Student: The target is a DUF1318 domain-containing protein from Betaproteobacteria: MKFKRYALLFACLALPVAAADSAKDSAKDAAKPAINLDIGAPTVIVVKHSLTQRTSRLVRFYEAGEIGLGHDGLIYLRDNSRMSLAKRQIAEKLIDAENPERRALIQALADSNHRRDAEPEIWELMRERWNKQWKSGWWLRDAQGKWSKKP

The starting nanobody, numbered sequentially like the target, is: EVQLLESGGGLVQPGGSLRLSCAASGFTVDDYQMSWVRQAPGKGPEWVSGITDGSDSTYYADSVKGRFTISRDNSKNTLYLQMNSLRAEDTAVYYCARILGPDRSRGRLKYYRGQGTLVTVSS

In silico complex, binder last:
């Protein structure tokens, strides 16, 4: 006997991280919370997992030198005129999905750590982590747009 | 059509246990991040627990950690929430959620949910 099933095709419900607001007086002895880049908050978990799932598709572009890591922690298409139109379109879609999520991760980390004041610091810490994870032979893009292989 | 059907709610005494089930159709639960979300009367939704695809990593809100266990059974395409040591503050409608990703609004997630199942914890 089958019951009628109900589906909500799209529901944008707020899933706030349940965090008590800290005192606005910023007590002089209260150290600001340490930044935990591996915090298990739902927004962080969701975004990190999405980034991890995309990695298997991106790695072949990294190895081919077709996508590289910028100084800002975002990924960029490296101009490669040998890439087919179809392959380039795939790379562009992957970049367009990846970079907004990298930005969203910084916000989620700041929110979950109760350190919205520290977004620039969190951004720098994550850039360092992504740079450390970047493999030898993959391409890097500096602040002037110049490309080099990671040694 | 994506459908999520929660069941297993009911009335239970403090300290008791319940197991919630979420039967999914139109997609494979192992392919997506899944969560349990609850909503007490007059309150906004509260994330309770999540499970990732692929790695089976599980996560819990501090308020339920150590008492609740999320799991899934891929052969039945079903998500579970085992709830032990229930407290009056656990009273809520519990929803199974398929996570779509971050919402445009900062600090929020987009998700599908079912109709929910009511859990009442009362002496």
């Amino acid at each position: 006997m089958k019951f009628k099933r109900y589906a909500l095709l799209f529901a944008c419900l707020a899933l706030p991280v349940a965090a008590a607001d800290s005192a606005k007086d910023s007590a002089k002895d209260a150290a600001k919370p340490a930044i935990n880049l591996d915090i298990g908050a739902p927004t962080v978990i969701v975004v990190k997992h999405s980034l991890t799932q995309r990695t298997s598709r991106l790695v072949r572009f990294y190895e081919a030198g077709e996508i590289g890591l910028g100084h800002d922690g975002l990924i960029y298409l490296r101009d490669n005129s040998r890439m087919s139109l179809a392959k380039r379109q795939i790379a562009e879609k992957l970049i367009d999905a990846e970079n907004p999520e990298r930005r969203a991760l910084i916000q989620a980390l700041a929110d979950s750590n109760h350190r919205r004041d520290a977004e620039p610091e969190i951004w720098e810490l994550m850039r360092e982590r992504w740079n450390k994870q970047w493999k030898s032979g993959w391409w890097l893009r500096d602040a002037q747009g110049k490309w080099s292989k990671k040694p | 059509e994506v459908q999520l059907l929660e069941s297993g709610g009911g009335l239970v005494q403090p300290g008791g246990s319940l197991r919630l089930s979420c039967a999914a159709s139109g997609f494979t639960v192992d392919d997506y991040q899944m969560s349990w979300v609850r909503q007490a009367p007059g309150k906004g939704p509260e994330w309770v627990s999540g499970i990732t695809d692929g790695s089976d990593s599980t996560y819990y809100a501090d308020s339920v950690k150590g008492r609740f266990t999320i799991s899934r059974d891929n052969s039945k395409n079903t998500l579970y929430l085992q709830m032990n040591s229930l407290r009056a503050e656990d009273t809520a409608v519990y929803y199974c959620a398929r996570i779509l990703g971050p919402d445009r609004s900062r600090g929020r997630l987009k998700y599908y949910r079912g109709q929910g199942t009511l859990v009442t914890v009362s002496s």

Tutor: All structures and binding outcomes here are computed predictions, and none has been measured.

Student: What does T52L do in the binder's CDR2?

Tutor: It is predicted to be tolerated, with no clear gain. Leucine rests against target H49 just as threonine does, so the starting sequence remains the working design.

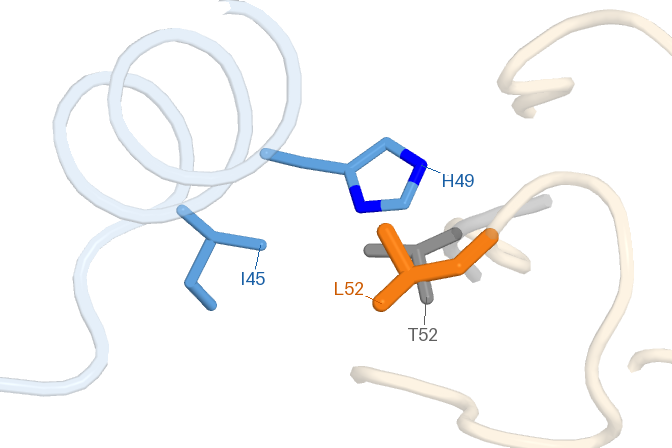
T52L beside target I45 and H49, with the old side chain gray, the new one orange and target residues blue. Here and below, any dashes link polar atoms that lie close in one sampled model; a bond that most other predictions lack is treated as absent in the text.

Student: And R106Q, in CDR3?

Tutor: This variant is expected to be a weaker binder. The arginine lies against target Q107, D111 and R116 and forms salt bridges with D111 and E119. Losing those bridges probably outweighs any relief from the nearby positive charge of R116.

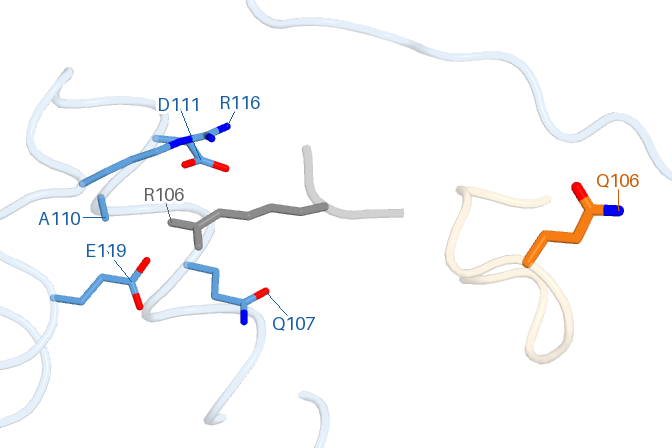
R106Q overlaid on the earlier pose, near target D111, R116 and E119.

Student: How about D53N/L109K/Y112F?

Tutor: The combination is predicted to be damaging. Binder D53 hydrogen-bonds to target H49 and Q53, binder L109 nestles among target L15, P42, T43 and V46, and binder Y112 touches target L9. The variant cannot be placed reliably, but a lysine in that largely nonpolar patch is a plausible cause.

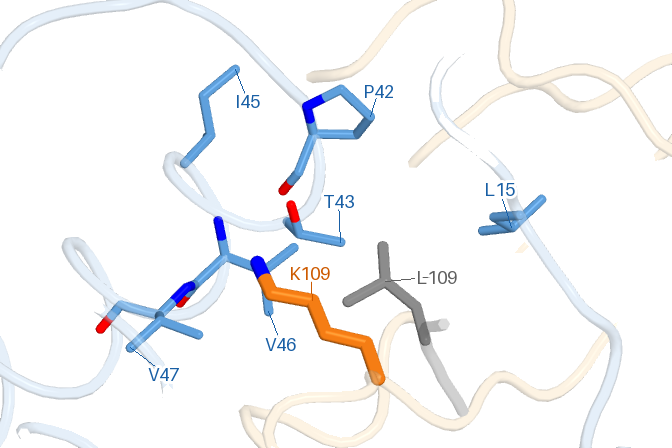
L109K overlaid on the earlier pose, among target L15, P42, T43 and V46.

Student: What happens with Q33I/R108I?

Tutor: The pair is predicted to stabilize the complex and enters the working design. In CDR1, I33 gives up glutamine's hydrogen bond to the backbone of target V46 but still packs against V46 and H49. Binder I108 keeps the contact with target A14 and adds C12. Nonpolar packing may explain the gain, though neither substitution is tested alone.

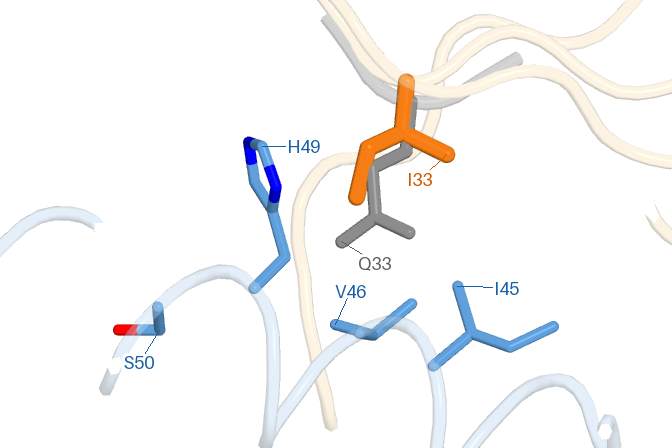
Q33I beside target I45, V46, H49 and S50.

Student: What about P102Y in CDR3?

Tutor: It is expected to give a much weaker binder. The proline only grazes target V46 and V47, so lost contacts hardly explain this, and the variant has no dependable pose. Perhaps the loop, as it stands, cannot accommodate the exchange.

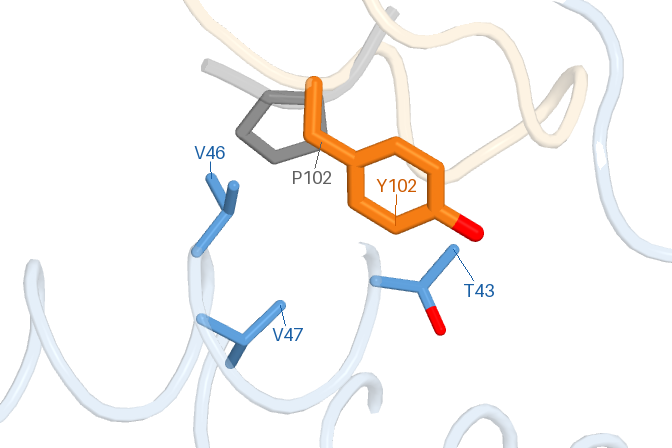
P102Y near target T43, V46 and V47.

Student: And D53E/R106S?

Tutor: These are predicted to destabilize the complex severely. Serine cannot replace arginine's salt bridges to target D111 and E119, while the longer glutamate may misalign the hydrogen bonds to target H49 and Q53. Either could be responsible.

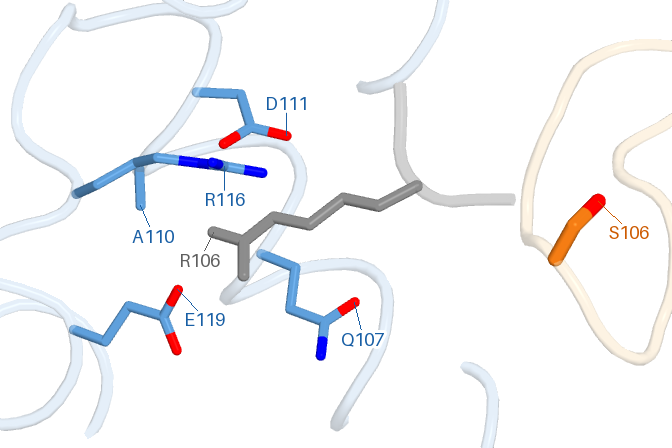
R106S superimposed on the earlier pose, near target Q107, D111 and E119.

Student: How does K110L fare?

Tutor: It is predicted to be highly damaging. In the working design, the lysine leans on target F10, a neighbor that should also suit leucine. That contact therefore leaves the result unexplained.

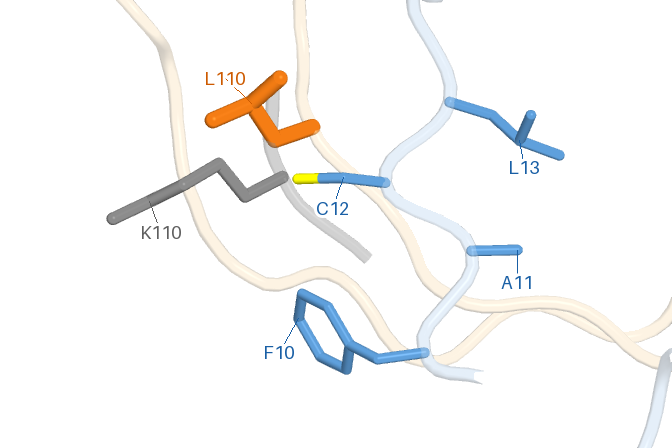
K110L beside target F10, A11, C12 and L13.

Student: What comes of R106D/L109M/Y112I?

Tutor: A far weaker binder is expected. Aspartate would bring negative charge toward target D111 and E119, probably turning attraction into repulsion. The other substitutions may disturb the fit of binder L109 against target P42, T43 and V46, and of binder Y112 against target L8 and F10.

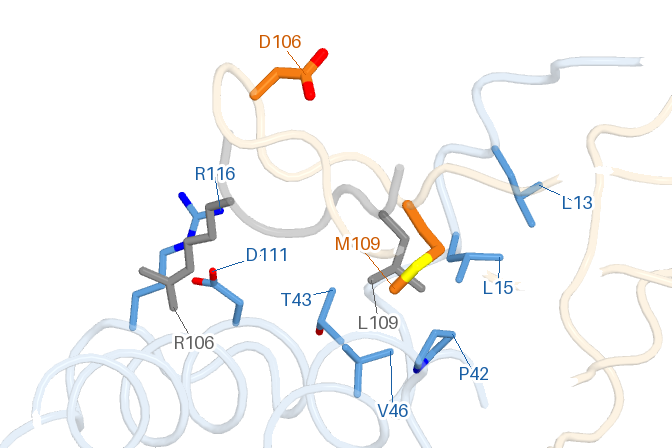
L109M and R106D with target P42, T43, V46, D111 and R116.

Student: What does I33K do?

Tutor: It is predicted to destabilize the complex greatly. The isoleucine covers target V46 and H49. No reliable pose emerges for lysine, but partly burying a charge there is likely to be costly.

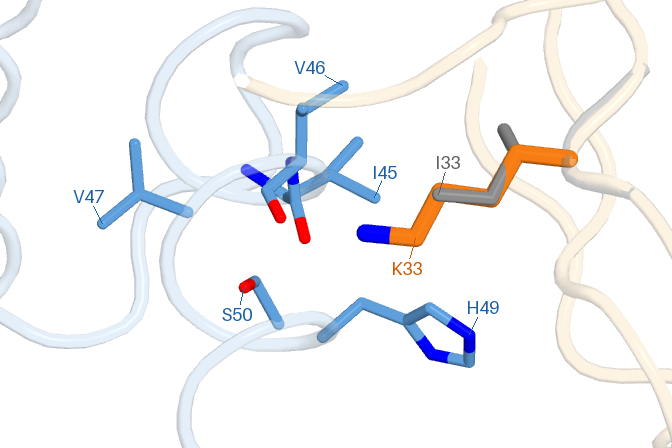
I33K placed on the earlier pose, beside target V46 and H49.

Student: And D53S/R106S/L109F?

Tutor: This set is predicted to be very damaging. The short serines may forfeit both the hydrogen bonds to target H49 and Q53 and the salt bridges to target D111 and E119. Phenylalanine could also crowd leucine's site at target P42, T43 and V46. Their effects cannot be separated.

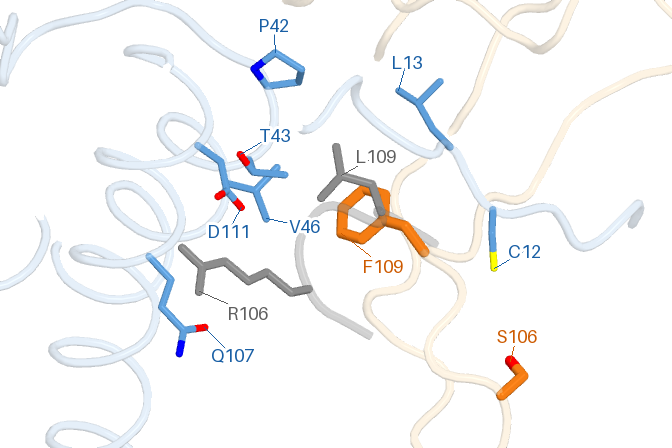
L109F and R106S overlaid on the earlier pose, with target P42, V46, Q107 and D111.

Student: What about P102Y/R104P?

Tutor: Together they are predicted to be tolerated, leaving the working design unchanged. Binder Y102 reaches target T43, V47 and A108, and binder P104 meets target A104, whereas the arginine had no steady partner. Meanwhile, binder R106 loses its salt bridge to target D111. Since P102Y alone fares so badly, R104P appears to compensate, perhaps by restricting the loop to a shape that suits tyrosine.

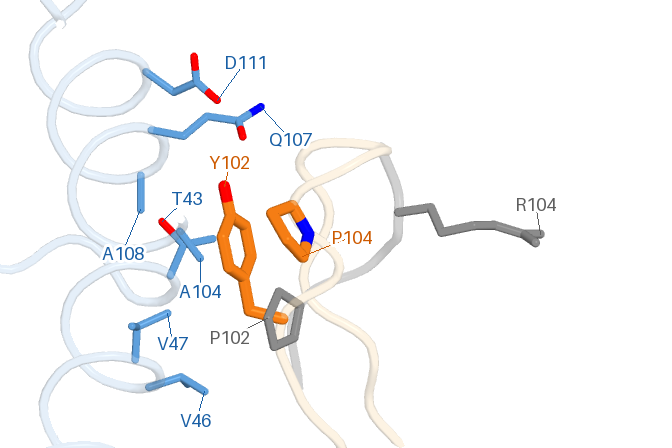
P102Y/R104P near target T43, V47, A104 and A108, with the old binder overlaid on the new pose.

Student: And P102Y/R104P/I108R?

Tutor: This variant is expected to be a stronger binder and becomes the working design. The pose shifts, with binder Y102 spanning target T43, V47, A104 and A108, and the backbone of binder P104 hydrogen-bonding to target Q107. The restored binder R108 touches target F10 and C12, where isoleucine touched C12 and A14. Only I108R separates this from the previous variant, so arginine seems preferable in this version of the loop.

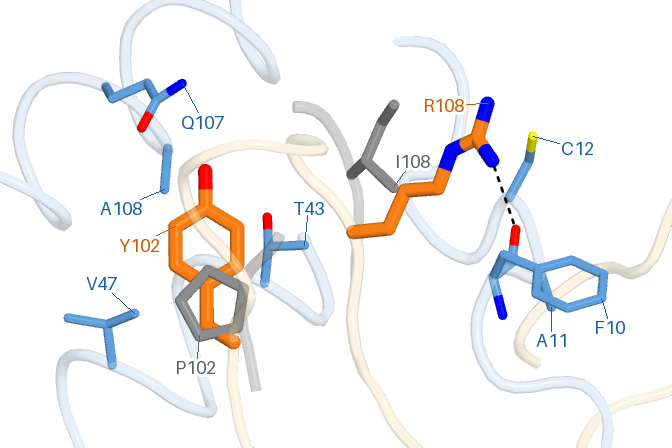
P102Y and I108R with target F10, C12, T43, V47 and A108.

Student: How does G107L/Y112V compare?

Tutor: It is predicted to be roughly neutral and is not carried forward. Leucine packs against target Q107 and D111, where glycine offered little, but valine loses tyrosine's contact with target Y6. A gain and a loss may cancel as the pose moves.

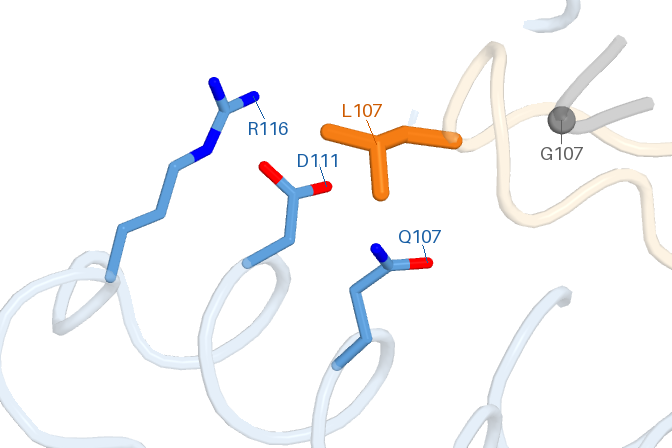
G107L beside target Q107, D111 and R116.

Student: What happens with Y102M/P104S/Y111M?

Tutor: These substitutions are predicted to destabilize the complex. Binder M102 keeps target T43 and V47 but loses A104 and A108. Serine lacks proline's contacts with target A104 and Q107, and binder M111 lets go of target A11 and L13. Binder R106 regains its salt bridge to target D111, apparently without making up the difference.

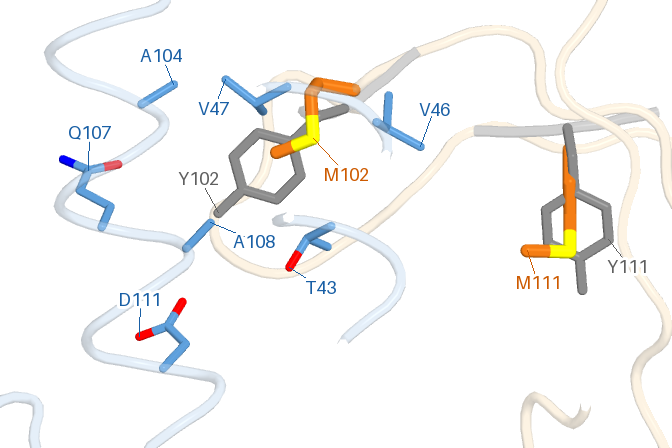
Y102M and Y111M, with target residues including T43, V47, A104 and A108.

Student: And Y102Q/Y111M/Y112F?

Tutor: The result is expected to be a weaker binder. Glutamine retains only target V47, and binder P104, though unchanged, loses its contacts. Binder M111 and F112 move to target L15 and L9, respectively. The ring at binder position 102 may help seat the loop, although the accompanying substitutions leave that uncertain.

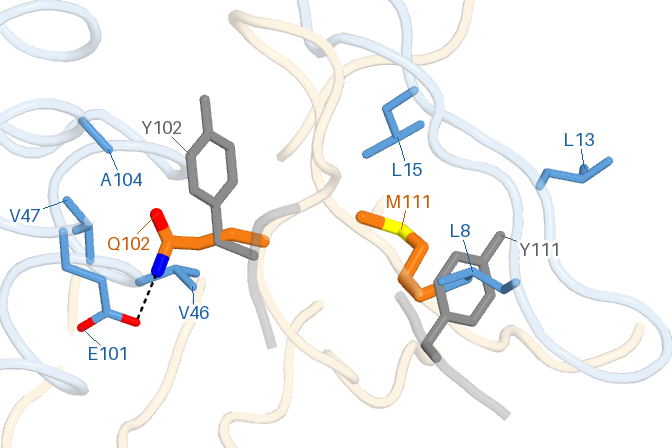
Y102Q and Y111M with target L13, L15, V47 and A104.

Student: What about P104G/Y111F?

Tutor: The pair is predicted to be damaging. Glycine loses proline's packing against target A104 and its backbone hydrogen bond to target Q107, possibly because the loop becomes more flexible. Phenylalanine keeps target L13 but loses A11, so it may contribute too.

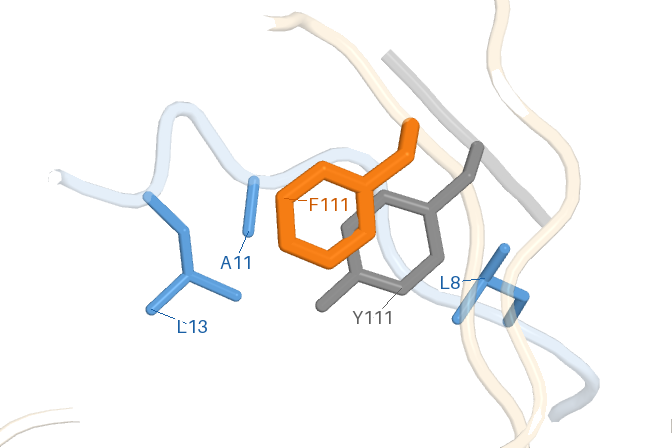
Y111F near target L8, A11 and L13.

Student: What does G107Y do?

Tutor: It is predicted to be advantageous and joins the working design. Glycine only brushes target T43 and D111, whereas tyrosine lies against target Q107, D111 and R116. A broad ring with a polar hydroxyl plausibly suits this surface, covering it without adding charge.

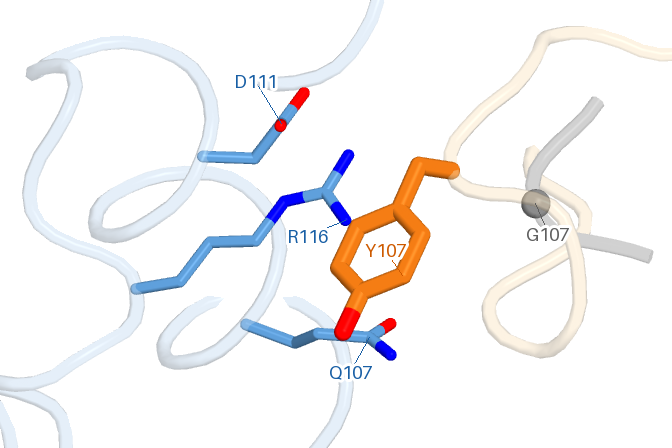
G107Y beside target Q107, D111 and R116.

Student: Which design ranks best overall?

Tutor: The one carrying Q33I/P102Y/R104P/G107Y, which has a confidently modelled interface and is expected to be a much stronger binder than the start: EVQLLESGGGLVQPGGSLRLSCAASGFTVDDYIMSWVRQAPGKGPEWVSGITDGSDSTYYADSVKGRFTISRDNSKNTLYLQMNSLRAEDTAVYYCARILGYDPSRYRLKYYRGQGTLVTVSS

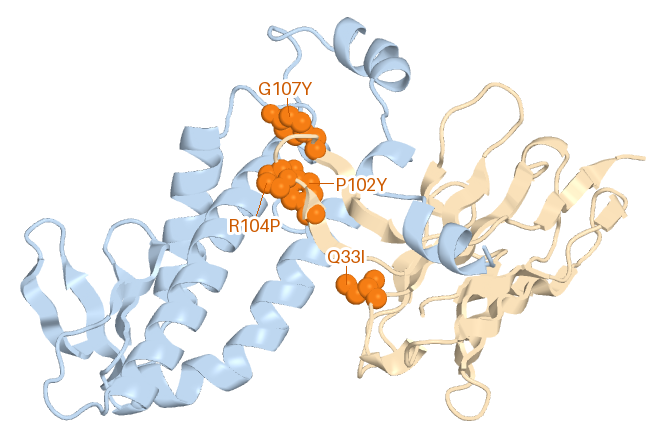
The final complex, with the target pale blue, the binder pale orange and side chains that differ from the start as orange spheres.

Student: So what does this target want from a binder?

Tutor: The predictions favor nonpolar packing along the target helix from P42 to H49, supplied by binder I33, W47, Y59, I99 and L109, with binder D53 hydrogen-bonding to target H49 and Q53. In CDR3, they favor tyrosine at 102, bridging target T43 and V47 to A104 and A108, provided proline accompanies it at 104, preferably with arginine at 108. Another tyrosine at binder 107 covers target Q107, D111 and R116, while binder Y112 meets target A7 and L8.

They disfavor lysine at binder 33, leucine at 110, and tyrosine at 102 on its own. Replacing binder D53, L109 or Y111 also looks risky, though that evidence comes only from combinations. Binder R106 appears important with the original loop but has no steady contact in the final interface, so each side chain is best judged together with the loop that carries it.